Substitutions in a minibinder against an Archangium AgmX/PglI domain protein

The target was the AgmX/PglI C-terminal domain-containing protein from Archangium.

Target sequence: VPPAAEPPSSIEEGEEPMPELPPGTWDPEEVRVALRAVQPLVRECLVDAALRHPGAQTVRLRFTLEARGERGGFQRPEVVESTLQDPFVLACLLDAFADTQFSAPPGKAPLTLTHPFHFRPRKDGGP

Starting binder sequence: QNLSKEELEARLSRYAEQFGLSNDEFIRVYRFGKREARGMSNNAYFAFVKAALARLLVRRGDDPSKIQ

Co-folded model of the target and the binder:
């Protein structure tokens, strides 16, 4: 069964290809699982941002994937580039990462990635 | 009386203006309060933010008694 269609949202999010990974670390699918795990909390932040900030926006975050036991998390998230200046939105994004856990194999070395989030307000659905 | 999210954010924004906080300083204080008050009320959140702000002001040599 394909992933369920997400409900309509007030924002459009850009697509970003999987970042290139160093050899012998996390598999691309494991990174994809982590990034999907953070999407619900990130989306909440971006919906709030779209209410206050018109136009297309990009926020680039750096973070370290770490596995502890059978769980993975995002450590030390930081904003490295942002078209937004709104500190509440930026704090929301940083906490979305800090609060997200995902299933990960034990024994993975930490992996630091930089990942952009592109979004804009969805045009009014109209009458 | 429990603060709404909007009232909380408005008060924190006024602190950033009042004390000239950089975005990084403001984000650190705001995030600290949010994380410490996990599962608690917005009033608790506000109290934790004020505590973090007081510590930041002391380190800067500012007067934390000005926090309302």
């Amino acid at each position: 069964v394909p992933p369920a269609a997400e409900p309509p949202s007030s924002i459009e999010e850009g697509e970003e290809p999987m970042p290139e990974l160093p050899p012998g670390t996390w598999d691309p699918e494991e990174v994809r699982v982590a990034l999907r795990a953070v999407q619900p909390l990130v989306r909440e932040c971006l919906v709030d941002a779209a209410l206050r900030h018109p136009g297309a926006q990009t926020v680039r975050l750096r973070f370290t994937l770490e596995a502890r036991g059978e769980r993975g998390g995002f450590q030390r998230p930081e904003v490295v580039e942002s078209t937004l200046q709104d500190p509440f939105v930026l704090a929301c994004l940083l906490d979305a990462f800090a609060d997200t856990q995902f299933s990960a194999p034990p024994g993975k070395a930490p992996l630091t990635l930089t990942h952009p989030f592109h979004f804009r307000p969805r045009k009014d659905g109209g009458p | 009386q429990n603060l709404s999210k909007e009232e909380l954010e408005a008060r924190l924004s006024r602190y950033a203006e009042q004390f000239g906080l950089s975005n990084d300083e403001f984000i650190r204080v705001y995030r600290f309060g949010k994380r410490e008050a996990r599962g608690m009320s917005n009033n608790a959140y506000f109290a934790f933010v004020k505590a973090a702000l007081a510590r930041l002001l002391v380190r800067r040599g500012d007067d934390p008694s000005k926090i309302q």

Nothing was tested at the bench; all structures and effects on binding were a model's predictions.

The first mutant carried I27->S and R35->Q in the binder's second helix, and it ranked far below the starting design. Binder I27 had rested against target P87, L90 and A91, while binder R35 had formed salt bridges with target D95 and D99. The mutant could not be placed confidently on the target. Serine gave up nonpolar surface and glutamine gave up a charge, and either loss could have been responsible.

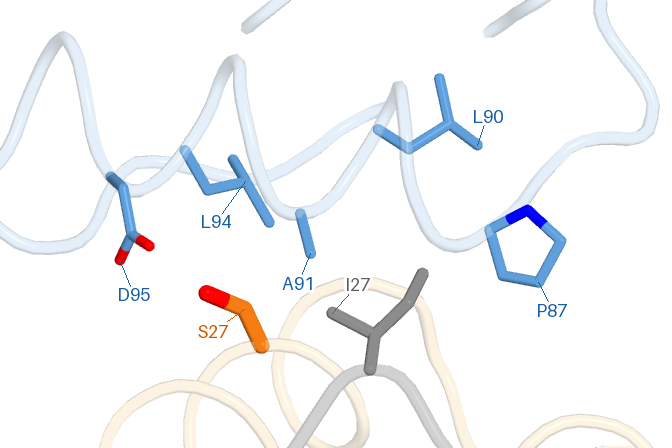
Binder I27->S near target P87, L90 and A91, with the old side chain in gray, the new one in orange and target residues in blue. Only one of the repeated predictions is pictured each time, with dashes for its possible hydrogen bonds; the discussion ignores those that don't recur across predictions.

E9->M in the binder's first helix and R31->M in its second were together predicted to destabilize the complex greatly. Binder E9 had touched target F88. Binder R31 had lain along target A91, L94 and D95, pairing its charge with D95. Methionine can mimic arginine's nonpolar stem but not its charged tip, a possible cause, although no reliable binding geometry emerged to inspect.

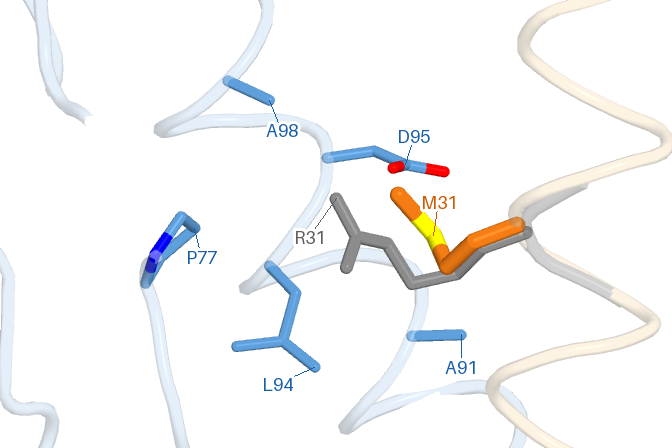
Binder R31->M, overlaid on the earlier design's pose, near target A91, L94 and D95.

With K34->R in the second helix and A51->E in the third, the binder ranked higher and became the running best. Arginine kept the lysine's salt bridge to target D95, and binder position 51 had no lasting target contact before or after. Elsewhere, binder E9 gained a salt bridge to target R52. Arginine's broader charged group may have suited the aspartate better, but neither substitution was tried alone.

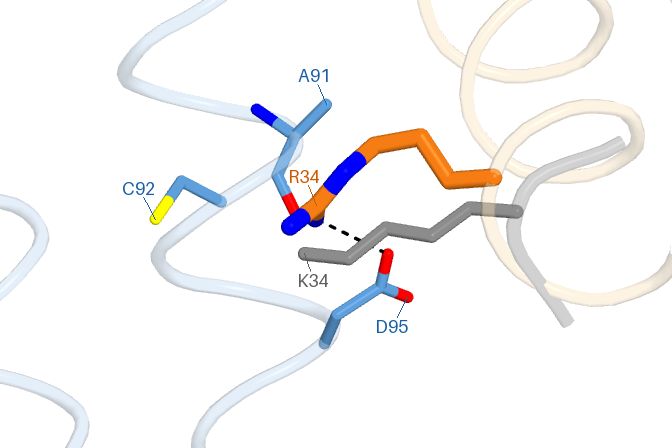
Binder K34->R beside target A91, C92 and D95.

E9->I and N23->G, made on that new background, had a strongly negative predicted effect. Binder E9 had contacted both R52 and F88 of the target, whereas binder N23, in the second helix, had only grazed target Q85, P87 and L90. The mutant's placement was uncertain. Isoleucine could not keep the salt bridge, and glycine may also have loosened the helix.

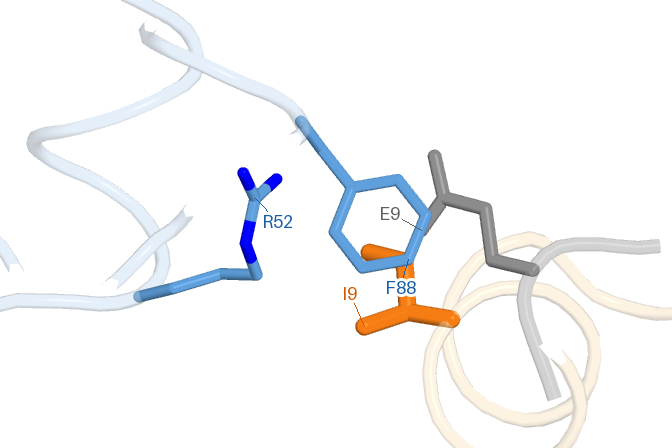
Binder E9->I beside target R52 and F88.

A mutant combining K5->Y, in the binder's first helix, with R31->F scored far below the running best. Binder K5 had paired with target D48, and binder R31 with target D95. Aromatic rings could replace neither charge, which may be why the model found no convincing way to seat the binder.

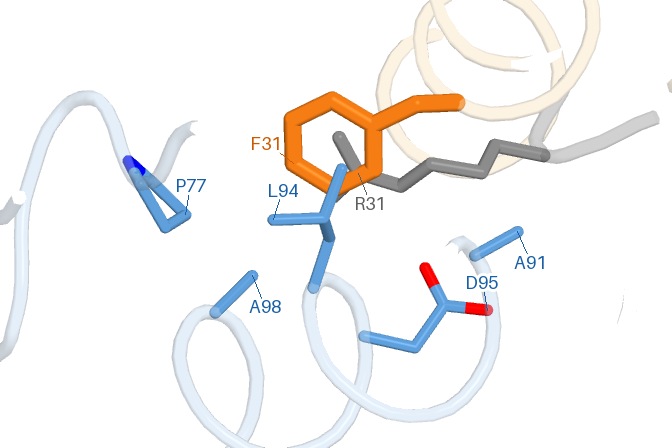
Binder R31->F near target A91, L94 and D95.

Pairing K5->Y with R38->H, in the loop after the binder's second helix, was predicted to destabilize the complex severely. Binder R38 had formed a salt bridge with target D99, for which the shorter, mostly neutral histidine is a poor stand-in. With the link to target D48 also removed, the binder plausibly lost an anchor at each end of the site, and its orientation was left unresolved.

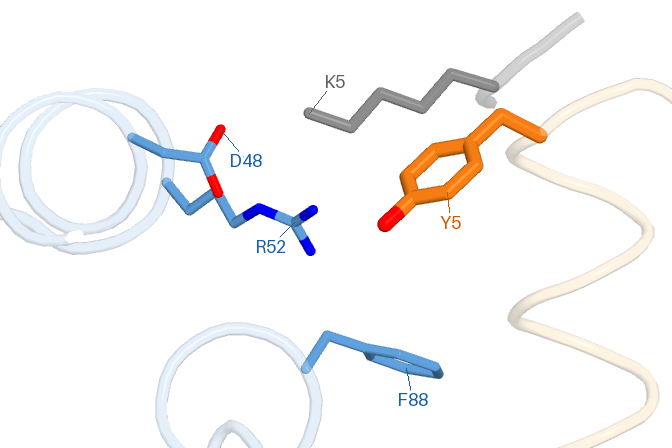
Binder K5->Y near target D48, R52 and F88.

The mutant with S13->Y and A16->Y, both in the binder's first helix, ranked lower than the running best. Tyrosine at position 13 only brushed target F88, as serine had, and position 16 still made no steady contact. Meanwhile the salt bridge between binder E9 and target R52 disappeared. The rings seemed to disturb a neighboring interaction without adding useful packing.

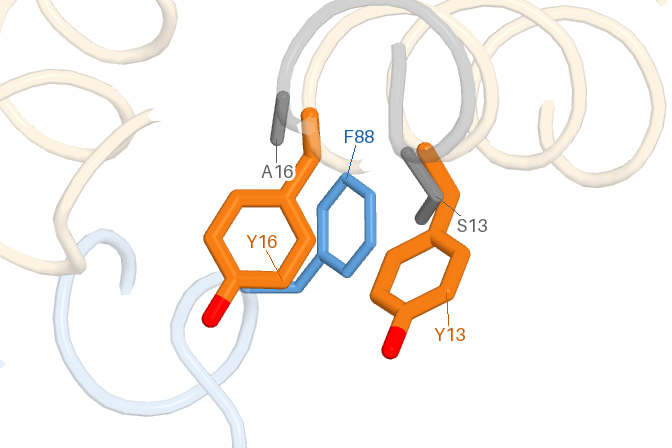
Binder S13->Y and A16->Y with target F88.

For I27->F with R38->Y, the predicted effect was negative. The binder shifted, and its residue 27 moved from target P87, L90 and A91 to A91, L94 and D95. Binder R31 lost its packing against those latter residues and paired with target D99, which binder Y38 did not hold. Binder F26 and Y30 picked up contacts with target A91 and D95, respectively. The larger ring may have pushed the helix along the site, and the new contacts apparently did not repay the losses.

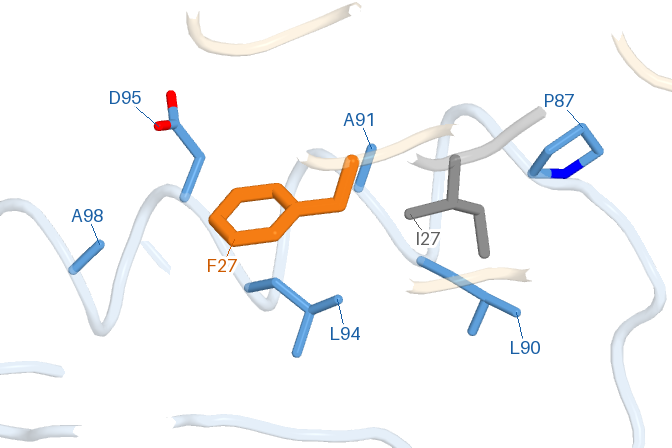
Binder I27->F among target P87, L90, A91, L94 and D95.

L12->I in the first helix and R31->G in the second left the binder ranking far lower. Binder L12 had leaned on target F88, a fit that isoleucine's different branching could alter. Glycine removed the whole side chain that had spanned target A91, L94 and D95, and it also favors helices poorly. That looked the harsher change, but there was no trustworthy model of the complex to check it against.

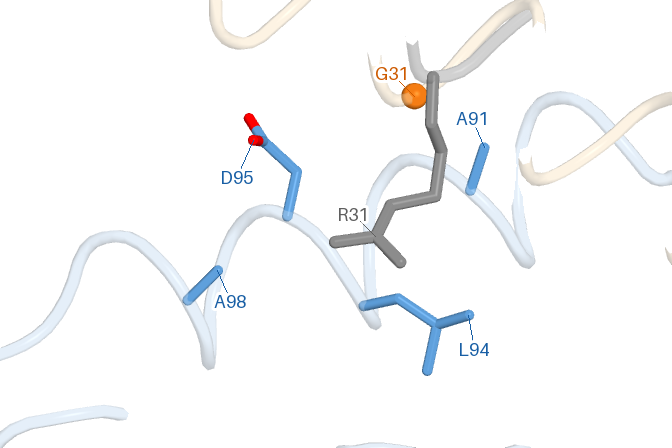
Binder R31->G near target A91, L94 and D95.

When K5->Y was combined with I27->F, the binder scored far below the running best. The substitutions removed the charge facing target D48 and enlarged the side chain facing target P87, L90 and A91. No dependable arrangement resulted. Because binder F27 had allowed one earlier and no mutant with Y5 had, suspicion fell more on the tyrosine, though it was never isolated.

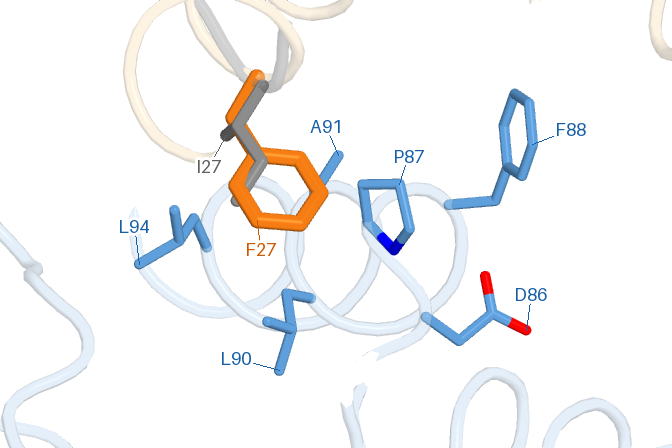
Binder I27->F, overlaid on the earlier design's pose, near target P87, L90 and A91.

The binder substitutions E9->V and R38->K had a large negative predicted effect. Valine could not reproduce the glutamate's salt bridge to target R52, while lysine kept the charge that had faced target D99, with less reach. The model was unsure where this mutant sat. Loss of the acid was a plausible cause, though lysine was not shown to be harmless.

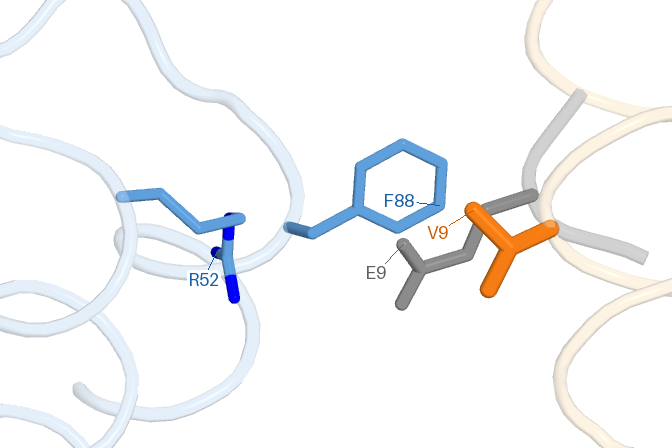
Binder E9->V beside target R52 and F88.

S13->R and A16->K, in the first helix, were predicted to stabilize the complex greatly, and this mutant became the running best. Where serine had only skimmed target F88, binder R13 lay against the ring and formed a salt bridge with target D86. Binder K16 made a glancing contact with target P87 that alanine had lacked. Binder R13 and K5 both came near the like charge of target R52, apparently an affordable cost. Set beside the tyrosines at the same positions, this suggested that flexible, positive side chains suited the area better than bulk alone. The contacts pointed to the arginine, but the gain belonged to the pair.

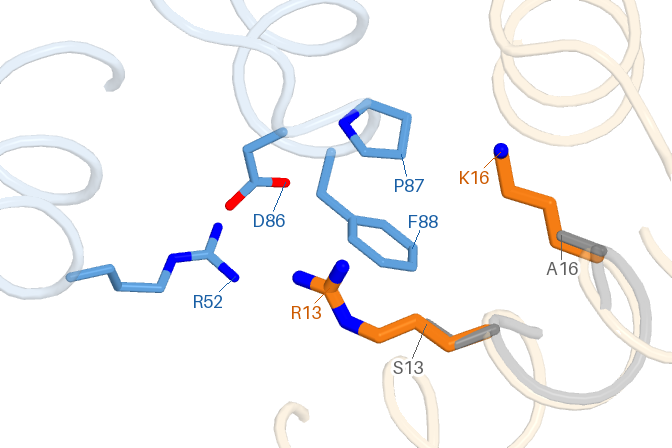
Binder S13->R and A16->K with target R52, D86, P87 and F88.

A mutant with R34->Q and R35->E in the binder's second helix ranked far below the new running best. Both arginines had formed salt bridges with target D95. One became neutral and the other acidic, probably turning attraction into repulsion, and the prediction no longer settled on a binding mode.

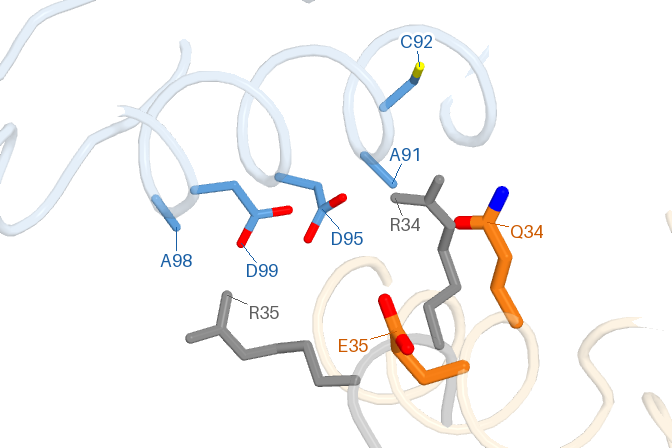
Binder R34->Q and R35->E near target A91, D95 and D99.

Introducing E9->W and I27->M was predicted to destabilize the complex by a wide margin. Tryptophan removed the binder's charge partner for target R52 and added bulk beside target F88. Methionine replaced a compact, branched side chain against target P87, L90 and A91 with a more flexible one. Either might have spoiled the fit, and the modelled complex was too uncertain to tell.

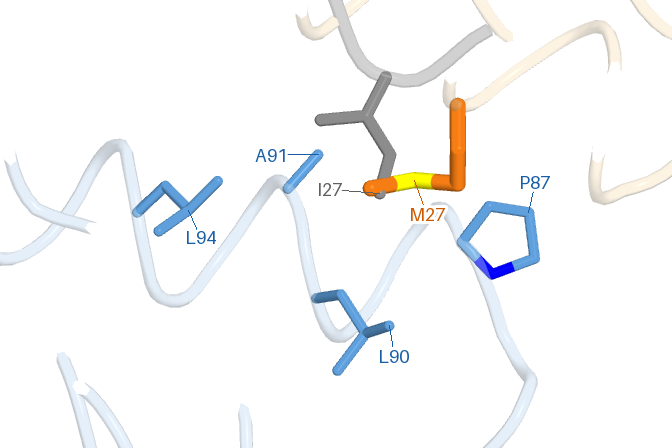
Binder I27->M near target P87, L90, A91 and L94.

With N2->S in the binder's opening loop and Y45->M in its third helix, the mutant scored above the running best and replaced it. Neither position made a persistent target contact before or after, so the contacts did not explain the gain.

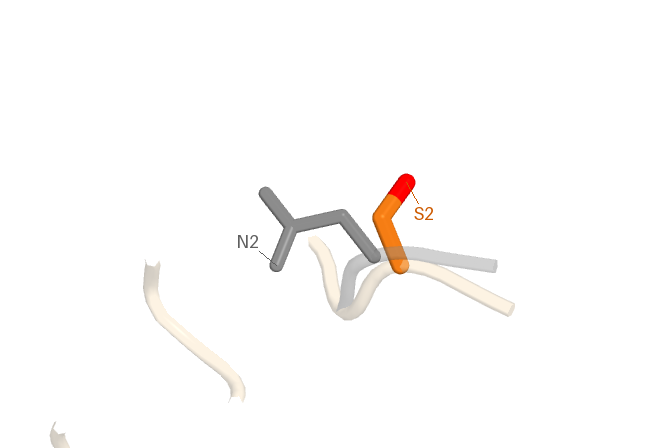
Binder N2->S, with no target residue close enough to draw.

R31->V and R34->Y, in the second helix, gave a sharply negative predicted effect. In the running best, binder R34 had lain against target D95, paired with its charge and donated a hydrogen bond to the backbone of target A91. Binder R31 had covered target A91, L94 and D95. The mutant had no well-defined position on the target, plausibly because neither replacement could complement the aspartate.

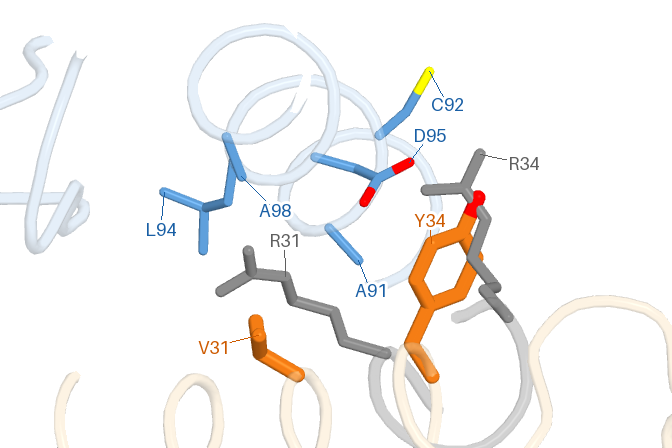
Binder R31->V and R34->Y near target A91, L94 and D95.

The mutant carrying E36->K in the binder's second helix and R59->E in its third ranked about level with the running best and was not kept. Neither position engaged the target with either charge. Binder R35 gained some packing against target D95, to no evident benefit.

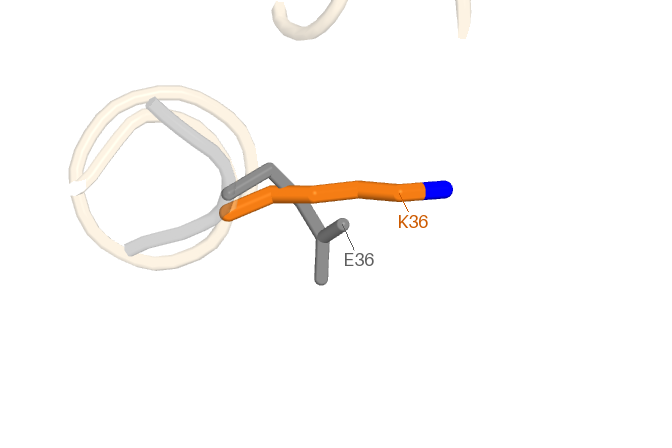
Binder E36->K, with no target residue near enough to show.

G20->N, in the loop between the binder's first two helices, and N43->D, in the third helix, had an essentially neutral predicted effect. Old and new side chains alike lacked stable target contacts, which probably explained the tolerance. The running best stayed as it was.

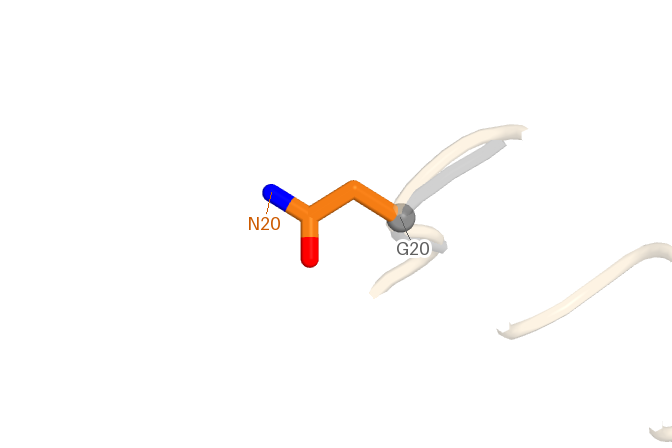
Binder G20->N, with no target residue within drawing range.

With A37->S in the second helix and F46->L in the third, the binder scored about the same, and neither substitution was carried forward. Both positions remained without steady target contact. Binder R35 again settled against target D95 without improving the ranking.

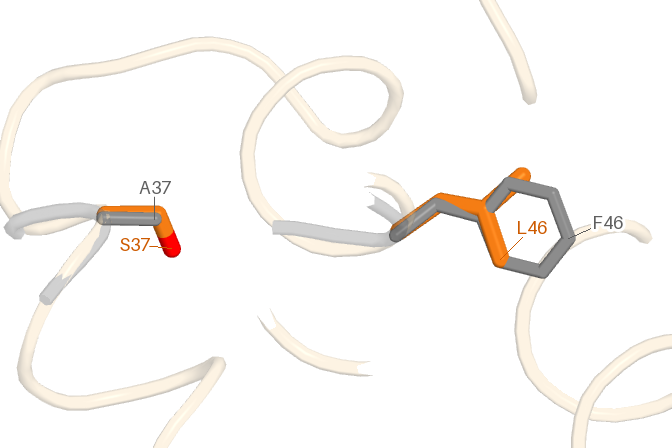
Binder A37->S and F46->L, with no target residue close enough to appear.

The best design overall carried N2->S, S13->R, A16->K, K34->R, Y45->M and A51->E. It ranked far higher than the starting design, and its interface was predicted with confidence.

Final binder sequence: QSLSKEELEARLRRYKEQFGLSNDEFIRVYRFGRREARGMSNNAMFAFVKEALARLLVRRGDDPSKIQ

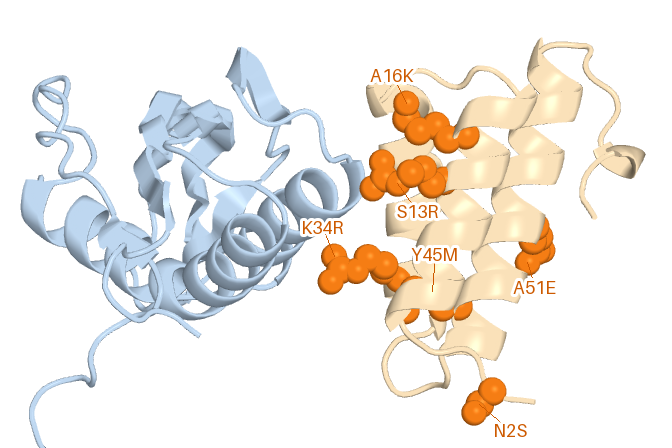
The whole final complex, with the target in pale blue, the binder in pale orange and the side chains that differ from the start as orange spheres.

The predictions favored a binder that covered the target's nonpolar patch at P87, F88, L90, A91 and L94 and matched the charges around it. Binder L12, F26, I27 and Y30 supplied the aliphatic and aromatic center, although F26 and Y30 were never varied. On the second helix, the favored design had arginines at 31, 34 and 35 around target D95, followed by binder R38 reaching target D99, while binder N23 hydrogen-bonded to the backbone of target Q85. On the first helix, the predictions favored an acid at 9 for target R52 and long, positive side chains at 13 and 16 beside target D86, P87 and F88.

The predictions argued against stripping those charges or trading them for aromatic bulk. Every mutant that replaced binder K5, E9, I27, R31, R35 or R38 ranked lower, though always alongside a second substitution, and K5 no longer paired with target D48 in the final design. Substitutions confined to positions away from the interface were neutral or helpful, making those the safer places to vary while preserving the nonpolar center and its surrounding salt bridges.